Mutating a minibinder against a Kribbella HEAT repeat protein

The target was a HEAT repeat domain-containing protein from Kribbella.

Target sequence: MSDESWGDLRARCVVPFYQHMMGINALEAAPSVLAEVAALVDTVEPDQVVYLLRSGWREQVIGAWLSLAHPYDESVLAAVRHALETSNGSLTAPCLLAVLVASDAPTAISLIQGYYEADVARSWGSAGLAQAAAATLPDSPLPAPAADDTETFMALSMIANCLKPATDQTAANSDS

Starting binder sequence: MTKEERFIEELRELVKKYGSPEQVEDFEKLVRGASRFLKGIKDKENILNYLDMLAEFVSAVIQEAQ

Modelled complex:
Amino acid sequence: MSDESWGDLRARCVVPFYQHMMGINALEAAPSVLAEVAALVDTVEPDQVVYLLRSGWREQVIGAWLSLAHPYDESVLAAVRHALETSNGSLTAPCLLAVLVASDAPTAISLIQGYYEADVARSWGSAGLAQAAAATLPDSPLPAPAADDTETFMALSMIANCLKPATDQTAANSDS
Amino acid sequence: MTKEERFIEELRELVKKYGSPEQVEDFEKLVRGASRFLKGIKDKENILNYLDMLAEFVSAVIQEAQ
């Protein structure tokens, strides 16, 4: 039934990888881990990504990275936004900020601002990364980020670019 | 030494005892990633979830060794 199918999804995508990919851990992930996660990006369907993003925080870490498989799917984009809106901290926010900016969604700046305000109020630890994410977008209303936060966010963005589907990247380059 | 730092040291000793050199290295990567947030975080739930994540890693290492 669908619970068994979702259980298999969690076992193959979440359990082996979430620790390596959460927060800023992706910056030190072994190349083999990144390659395995990139391979998962090639396998997932939109409903699987939505399921992960609407589950617990461990699933949301992986769902964020796997959302890159479907960058224009509206249900996936809505799930990324929902996960950030309901995030309560640094467990998920760095990943969600990186993929939200990569999606170039028109609502990104307001979502990042909402997260920033909550993080500042609650001391969740990722307010600086939210500032850095907003600074990549036009007319950021947030204070300028510290250099360390800019460097960290840029590195997370580079990981996101490395995880994009190979066929998507190859097709784009071939067409130009 | 804070309670969080003491707990992480106890986990480190377990990974050294039961884990491969590669697993010890992976643990240290996870600790470095968590350290940035643990120093500035006052939210107790987030702190506990970070520590629980590290404990899950170590538990898996111990299970694999048995």

Every structure here, and every gain, loss or lack of change in binding, was computed rather than measured.

From what the model said, the first variant, L30F+D52N+E56S, likely diminished binding greatly. In the starting binder, L30 lay against target Q19, D52 and E56 formed salt bridges with target R58, and E56 also hydrogen-bonded to target Y18. The variant could not be placed reliably on the target. Removing the negative charge facing R58 was a plausible cause, although the bulkier F30 may have contributed. The starting design remained the running best.

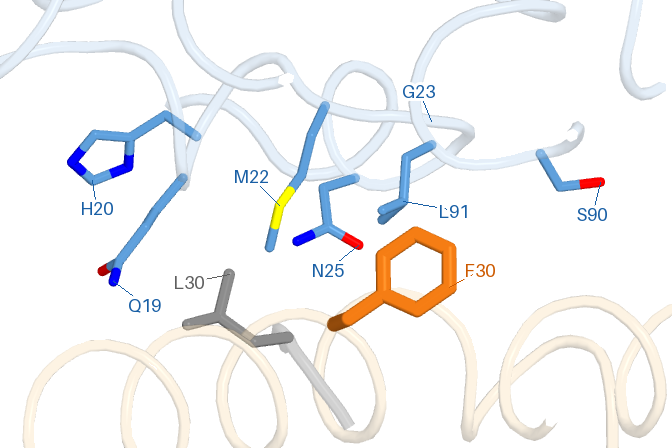
L30F near target Q19, H20 and N25, with the old side chain in gray, the new one in orange and target residues in blue. Each close-up shows one of several predicted models, with close polar atoms joined by dashes; the text counts only contacts that most of the models share.

In silico, G40E+I41Y+M53L sharply lowered affinity for the target. Binder M53 had nestled among target Y18, Q19, M22 and W57, while I41 rested on target W124 and G40 grazed target S123. No dependable bound structure emerged. Branched leucine may have fitted poorly where flexible methionine had lain, but its effect could not be separated from the others.

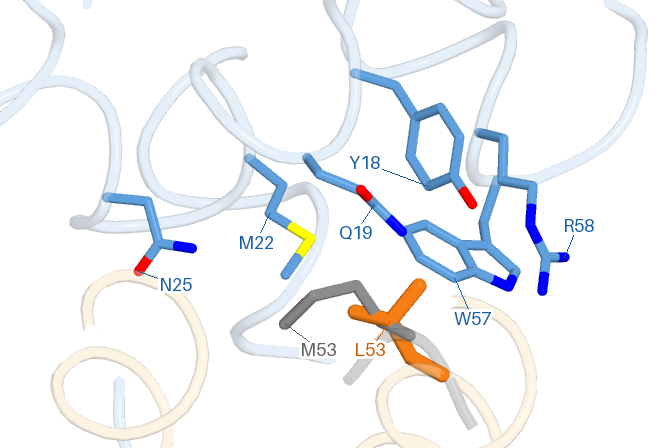
M53L among target Y18, Q19, M22 and W57.

Bearing R36H+I41T, the binder was predicted to bind more strongly. In its second helix, H36 still touched target I24 but gave up arginine's salt bridge to target D149 and hydrogen bond to target T152. In the following loop, T41 kept the packing against target W124 and added hydrogen bonds to the backbone of target S123 and W124. Binder Y50 also switched its hydrogen bond from target S90 to N25. Threonine is branched like isoleucine but carries a hydroxyl, which plausibly suited this exposed backbone, though neither mutation was tested alone. This variant became the running best.

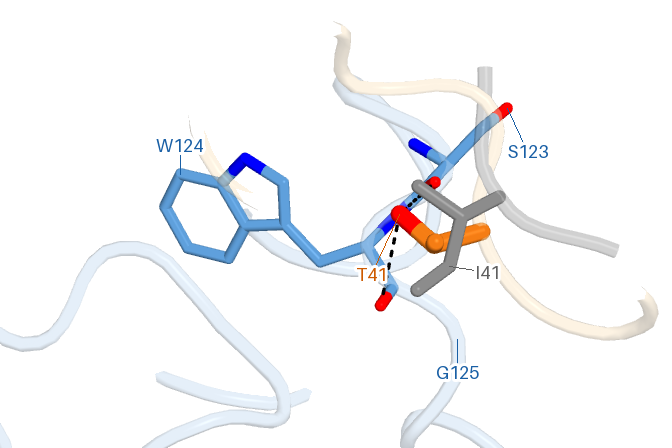
I41T beside target S123, W124 and G125.

With T41E+D43L, modelled binding was much looser. Binder L43 leaned on target W124 as aspartate had, but E41 found no lasting partner. The binder shifted, and its K29 and K42 lost their hydrogen bonds to the backbone of target E28 and S123, respectively. This was consistent with T41 anchoring the loop, and the mutations were dropped.

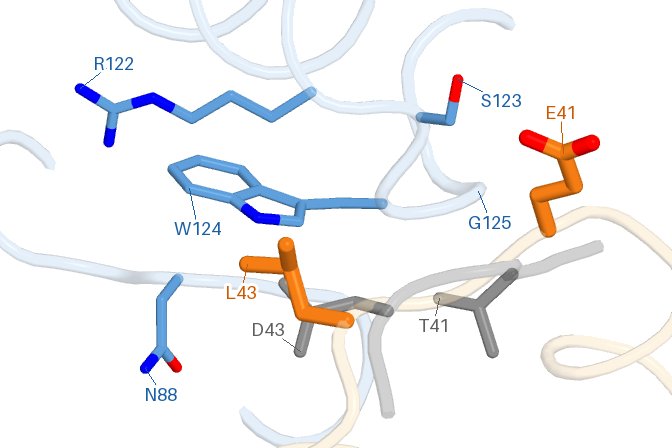
T41E+D43L near target N88, S123 and W124.

The computed interaction made by the G33N+F37S+Y50H variant lost much of its strength against the running best. Binder N33 gained packing against target I24 and N25, but S37 only skimmed the surface where phenylalanine had pressed on target S90 and L91. Binder H50 hydrogen-bonded to target S90 while losing target M22 and N25. Shrinking the aromatic side chains may have hollowed out the interface, and replacing the glycine may have carried its own cost.

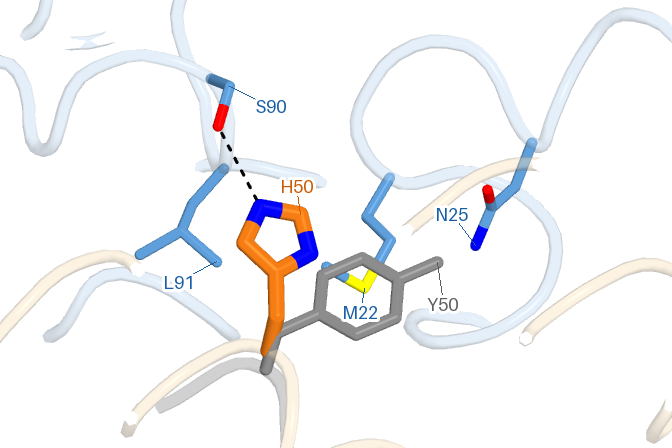
Y50H among target M22, N25, S90 and L91.

The model suggested that N49Y+F57L left affinity far lower than before. In the binder's third helix, N49 had sat against target W57 and L91, and F57 against target Q19. Tyrosine may have been too large, or leucine too small, but without a trustworthy placement of the variant these remained guesses.

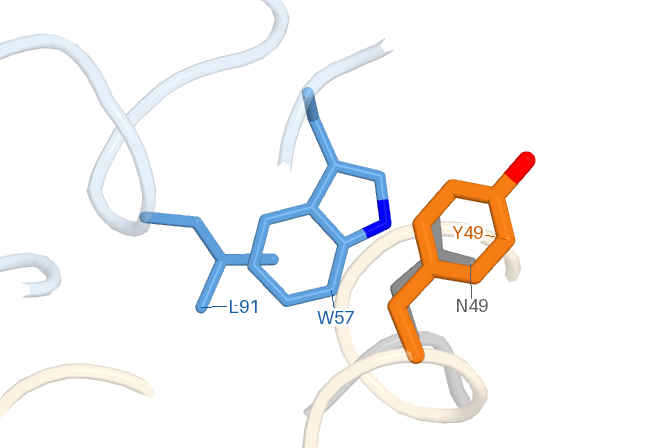
N49Y next to target W57 and L91.

According to the model, N49Y+M53Q likely weakened binding severely. Again the binder found no convincing position. Glutamine put a polar amide where binder M53 had met the largely nonpolar side chains of target Y18, M22 and W57. N49Y had now appeared in two poor variants, which cast suspicion on it without isolating it. The running best still carried only R36H+I41T.

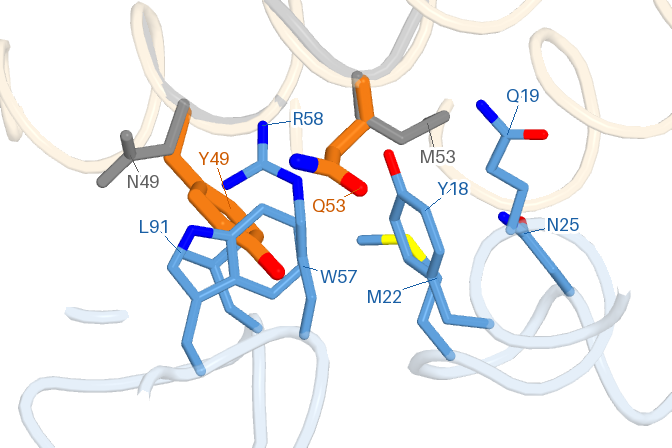
N49Y+M53Q, overlaid on the earlier design's pose, with target Y18, Q19, M22, W57 and L91.

In silico, Y50W raised affinity for the target. Binder W50 retained tyrosine's contacts with target M22 and L91, reached target G23, and hydrogen-bonded to target S90 instead of N25. Binder F37 also picked up target G23, I24 and P94, although binder D26 and M53 eased away from target H20 and W57, respectively. The larger indole ring probably filled this space better while still offering a hydrogen bond donor. Y50W joined the running best.

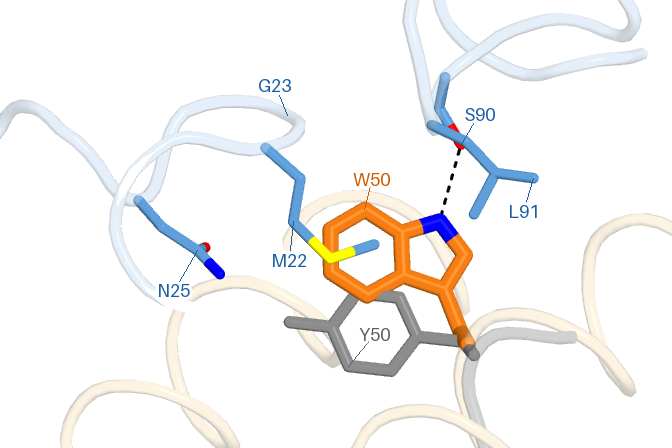
Y50W among target M22, G23, N25, S90 and L91.

Bearing D26N, the binder was expected to bind with about the same strength. Binder D26 had only brushed target H20, and N26 made no persistent contact. The charge at this peripheral position seemed to matter little, and aspartate was retained.

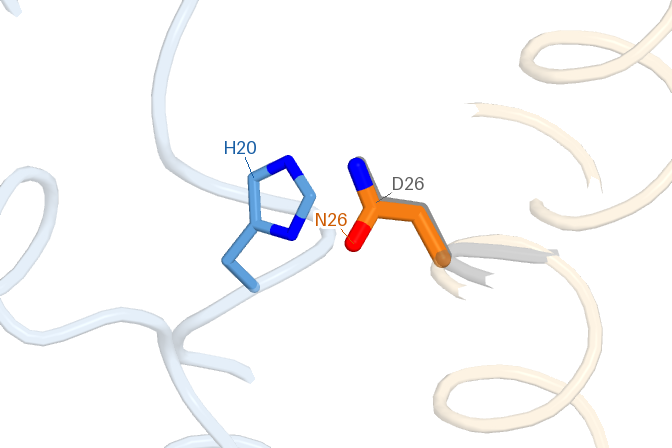
D26N near target H20.

As for F37Y, the variant was predicted to bind much like the running best. Binder Y37 stayed against target G23, I24 and S90 and added a hydrogen bond to the backbone of I24, but no longer met target P94 or L129. The new bond may simply have offset the lost packing and the cost of taking a hydroxyl out of water. The running best was unchanged.

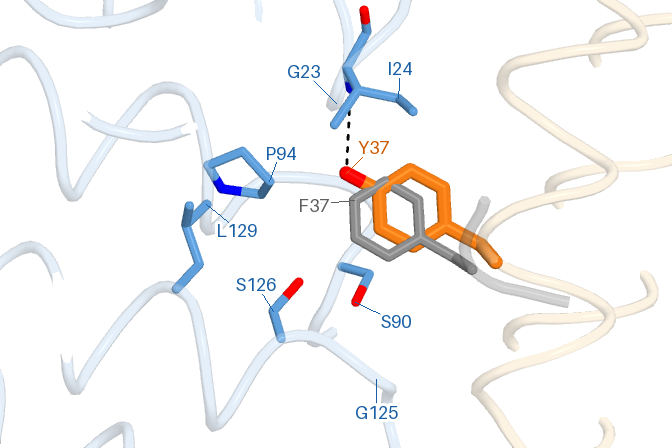
F37Y with target G23, I24, S90, P94 and L129.

The modelled interaction made by the F37Y+G40R+N46I variant gained strength over the running best. Binder Y37 again bonded to the backbone of target I24, and R40 lay against target G125, where glycine had offered almost nothing. Binder I46 traded asparagine's hydrogen bonds to target N88 and S90 for packing against target N88, L91 and W124, a plausible fit for a hydrophobic side chain. Since F37Y alone had been neutral, the gain probably came from G40R, N46I or the combination. All three were carried forward.

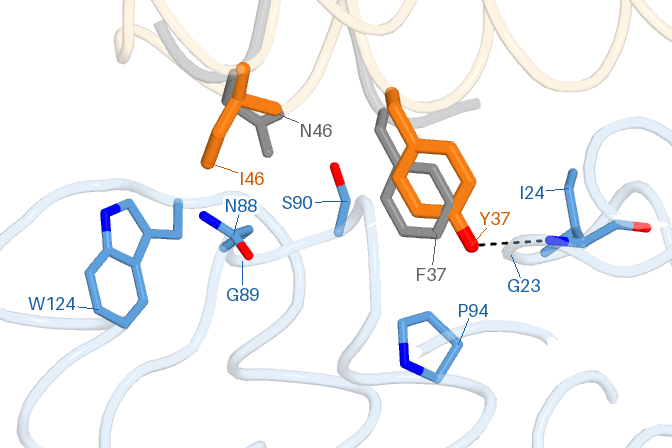
F37Y+N46I with target G23, I24, N88, S90 and W124.

The model suggested that R40Y+T41S+E56R left affinity lower than before. Binder S41 preserved threonine's contacts, but Y40 hardly reached the target. Binder R56 lost the hydrogen bond to target Y18 and set a positive charge beside target R58, where there had been a salt bridge. Repulsion was a likely contributor, although binder Y37 and W50 also lost their hydrogen bonds. None of these mutations was kept.

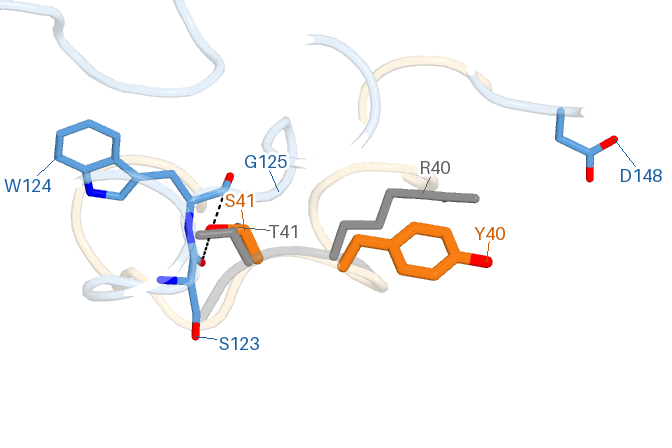
R40Y+T41S near target S123, W124, G125 and D148.

From what the model said, A34K+I46G+E56D likely diminished binding greatly. Binder D56 maintained the links to target Y18 and R58, and K34 had no stable contact. Binder G46, lacking a side chain, gave up nearly all of isoleucine's packing, while Y37 lost its hold on target G23 and the backbone of I24. Glycine also tends to destabilize helices, so I46G was the leading suspect, though an unproven one.

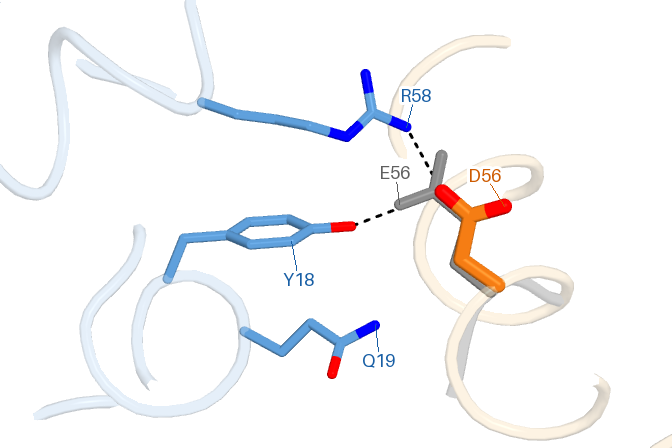
E56D beside target Y18, Q19 and R58.

In silico, R32E+R40W lowered affinity steeply. Binder R32 had formed a salt bridge with target E28, so glutamate would have brought like charges together. Tryptophan may also have been awkward where binder R40 had rested on target G125. The variant gave no reliable complex in which to check either idea, and the running best stood.

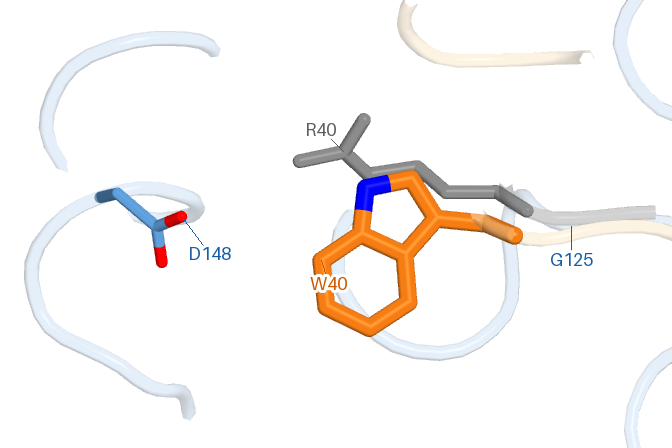
R40W, overlaid on the earlier design's pose, with target G125 and D148.

Bearing G33Y, the binder was predicted to bind far less strongly. Binder G33 had only lightly touched target I24 and N25, whereas Y33 lay along target M22 through N25 and hydrogen-bonded to the backbone of target S90. Those gains did not explain the result. Among other rearrangements, however, binder K29 lost its hydrogen bond to target E28, and binder L30 and Y37 lost target N25 and G23, respectively. The ring may have acted as a wedge where the helix needed to lie close.

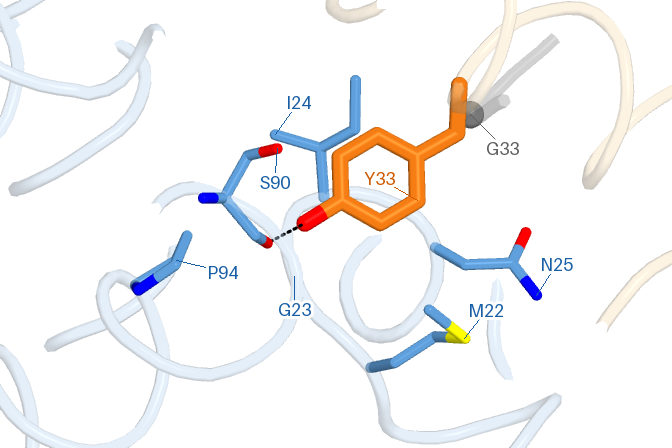
G33Y with target M22, G23, I24, N25 and S90.

The best design overall was therefore R36H+F37Y+G40R+I41T+N46I+Y50W. It was predicted to bind far better than the starting design, and its interface was modelled with confidence.

Final binder sequence: MTKEERFIEELRELVKKYGSPEQVEDFEKLVRGASHYLKRTKDKEIILNWLDMLAEFVSAVIQEAQ

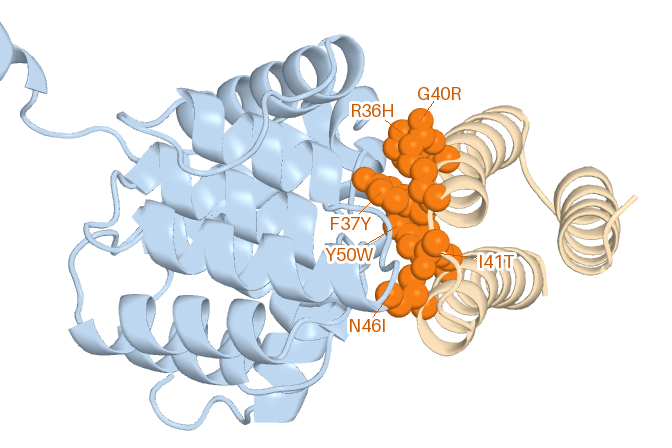
The whole final complex, with the target in pale blue, the binder in pale orange and side chains that differ from the start as orange spheres.

Taken together, the predictions favored a well-filled interface center. On the binder, that meant tryptophan at 50 against target M22, S90 and L91, and phenylalanine or tyrosine at 37 against target G23 and I24. With less certainty, because their mutations came in groups, they favored isoleucine at 46 by target L91 and W124, methionine at 53 by target Y18 and M22, and a small hydroxyl-bearing residue at 41 for the backbone of target S123 and W124. Binder H36 and R40 accompanied gains, but their own contributions were unresolved.

Around that center, the predictions favored complementary charges, with acidic residues at binder 52 and 56 facing target R58, and arginine at binder 32 facing target E28. They disfavored variants that removed or reversed those charges, shrank the central side chains or put tyrosine at binder 49. They also favored leaving binder 33 as glycine, since a bulky ring there added contacts yet greatly weakened predicted binding.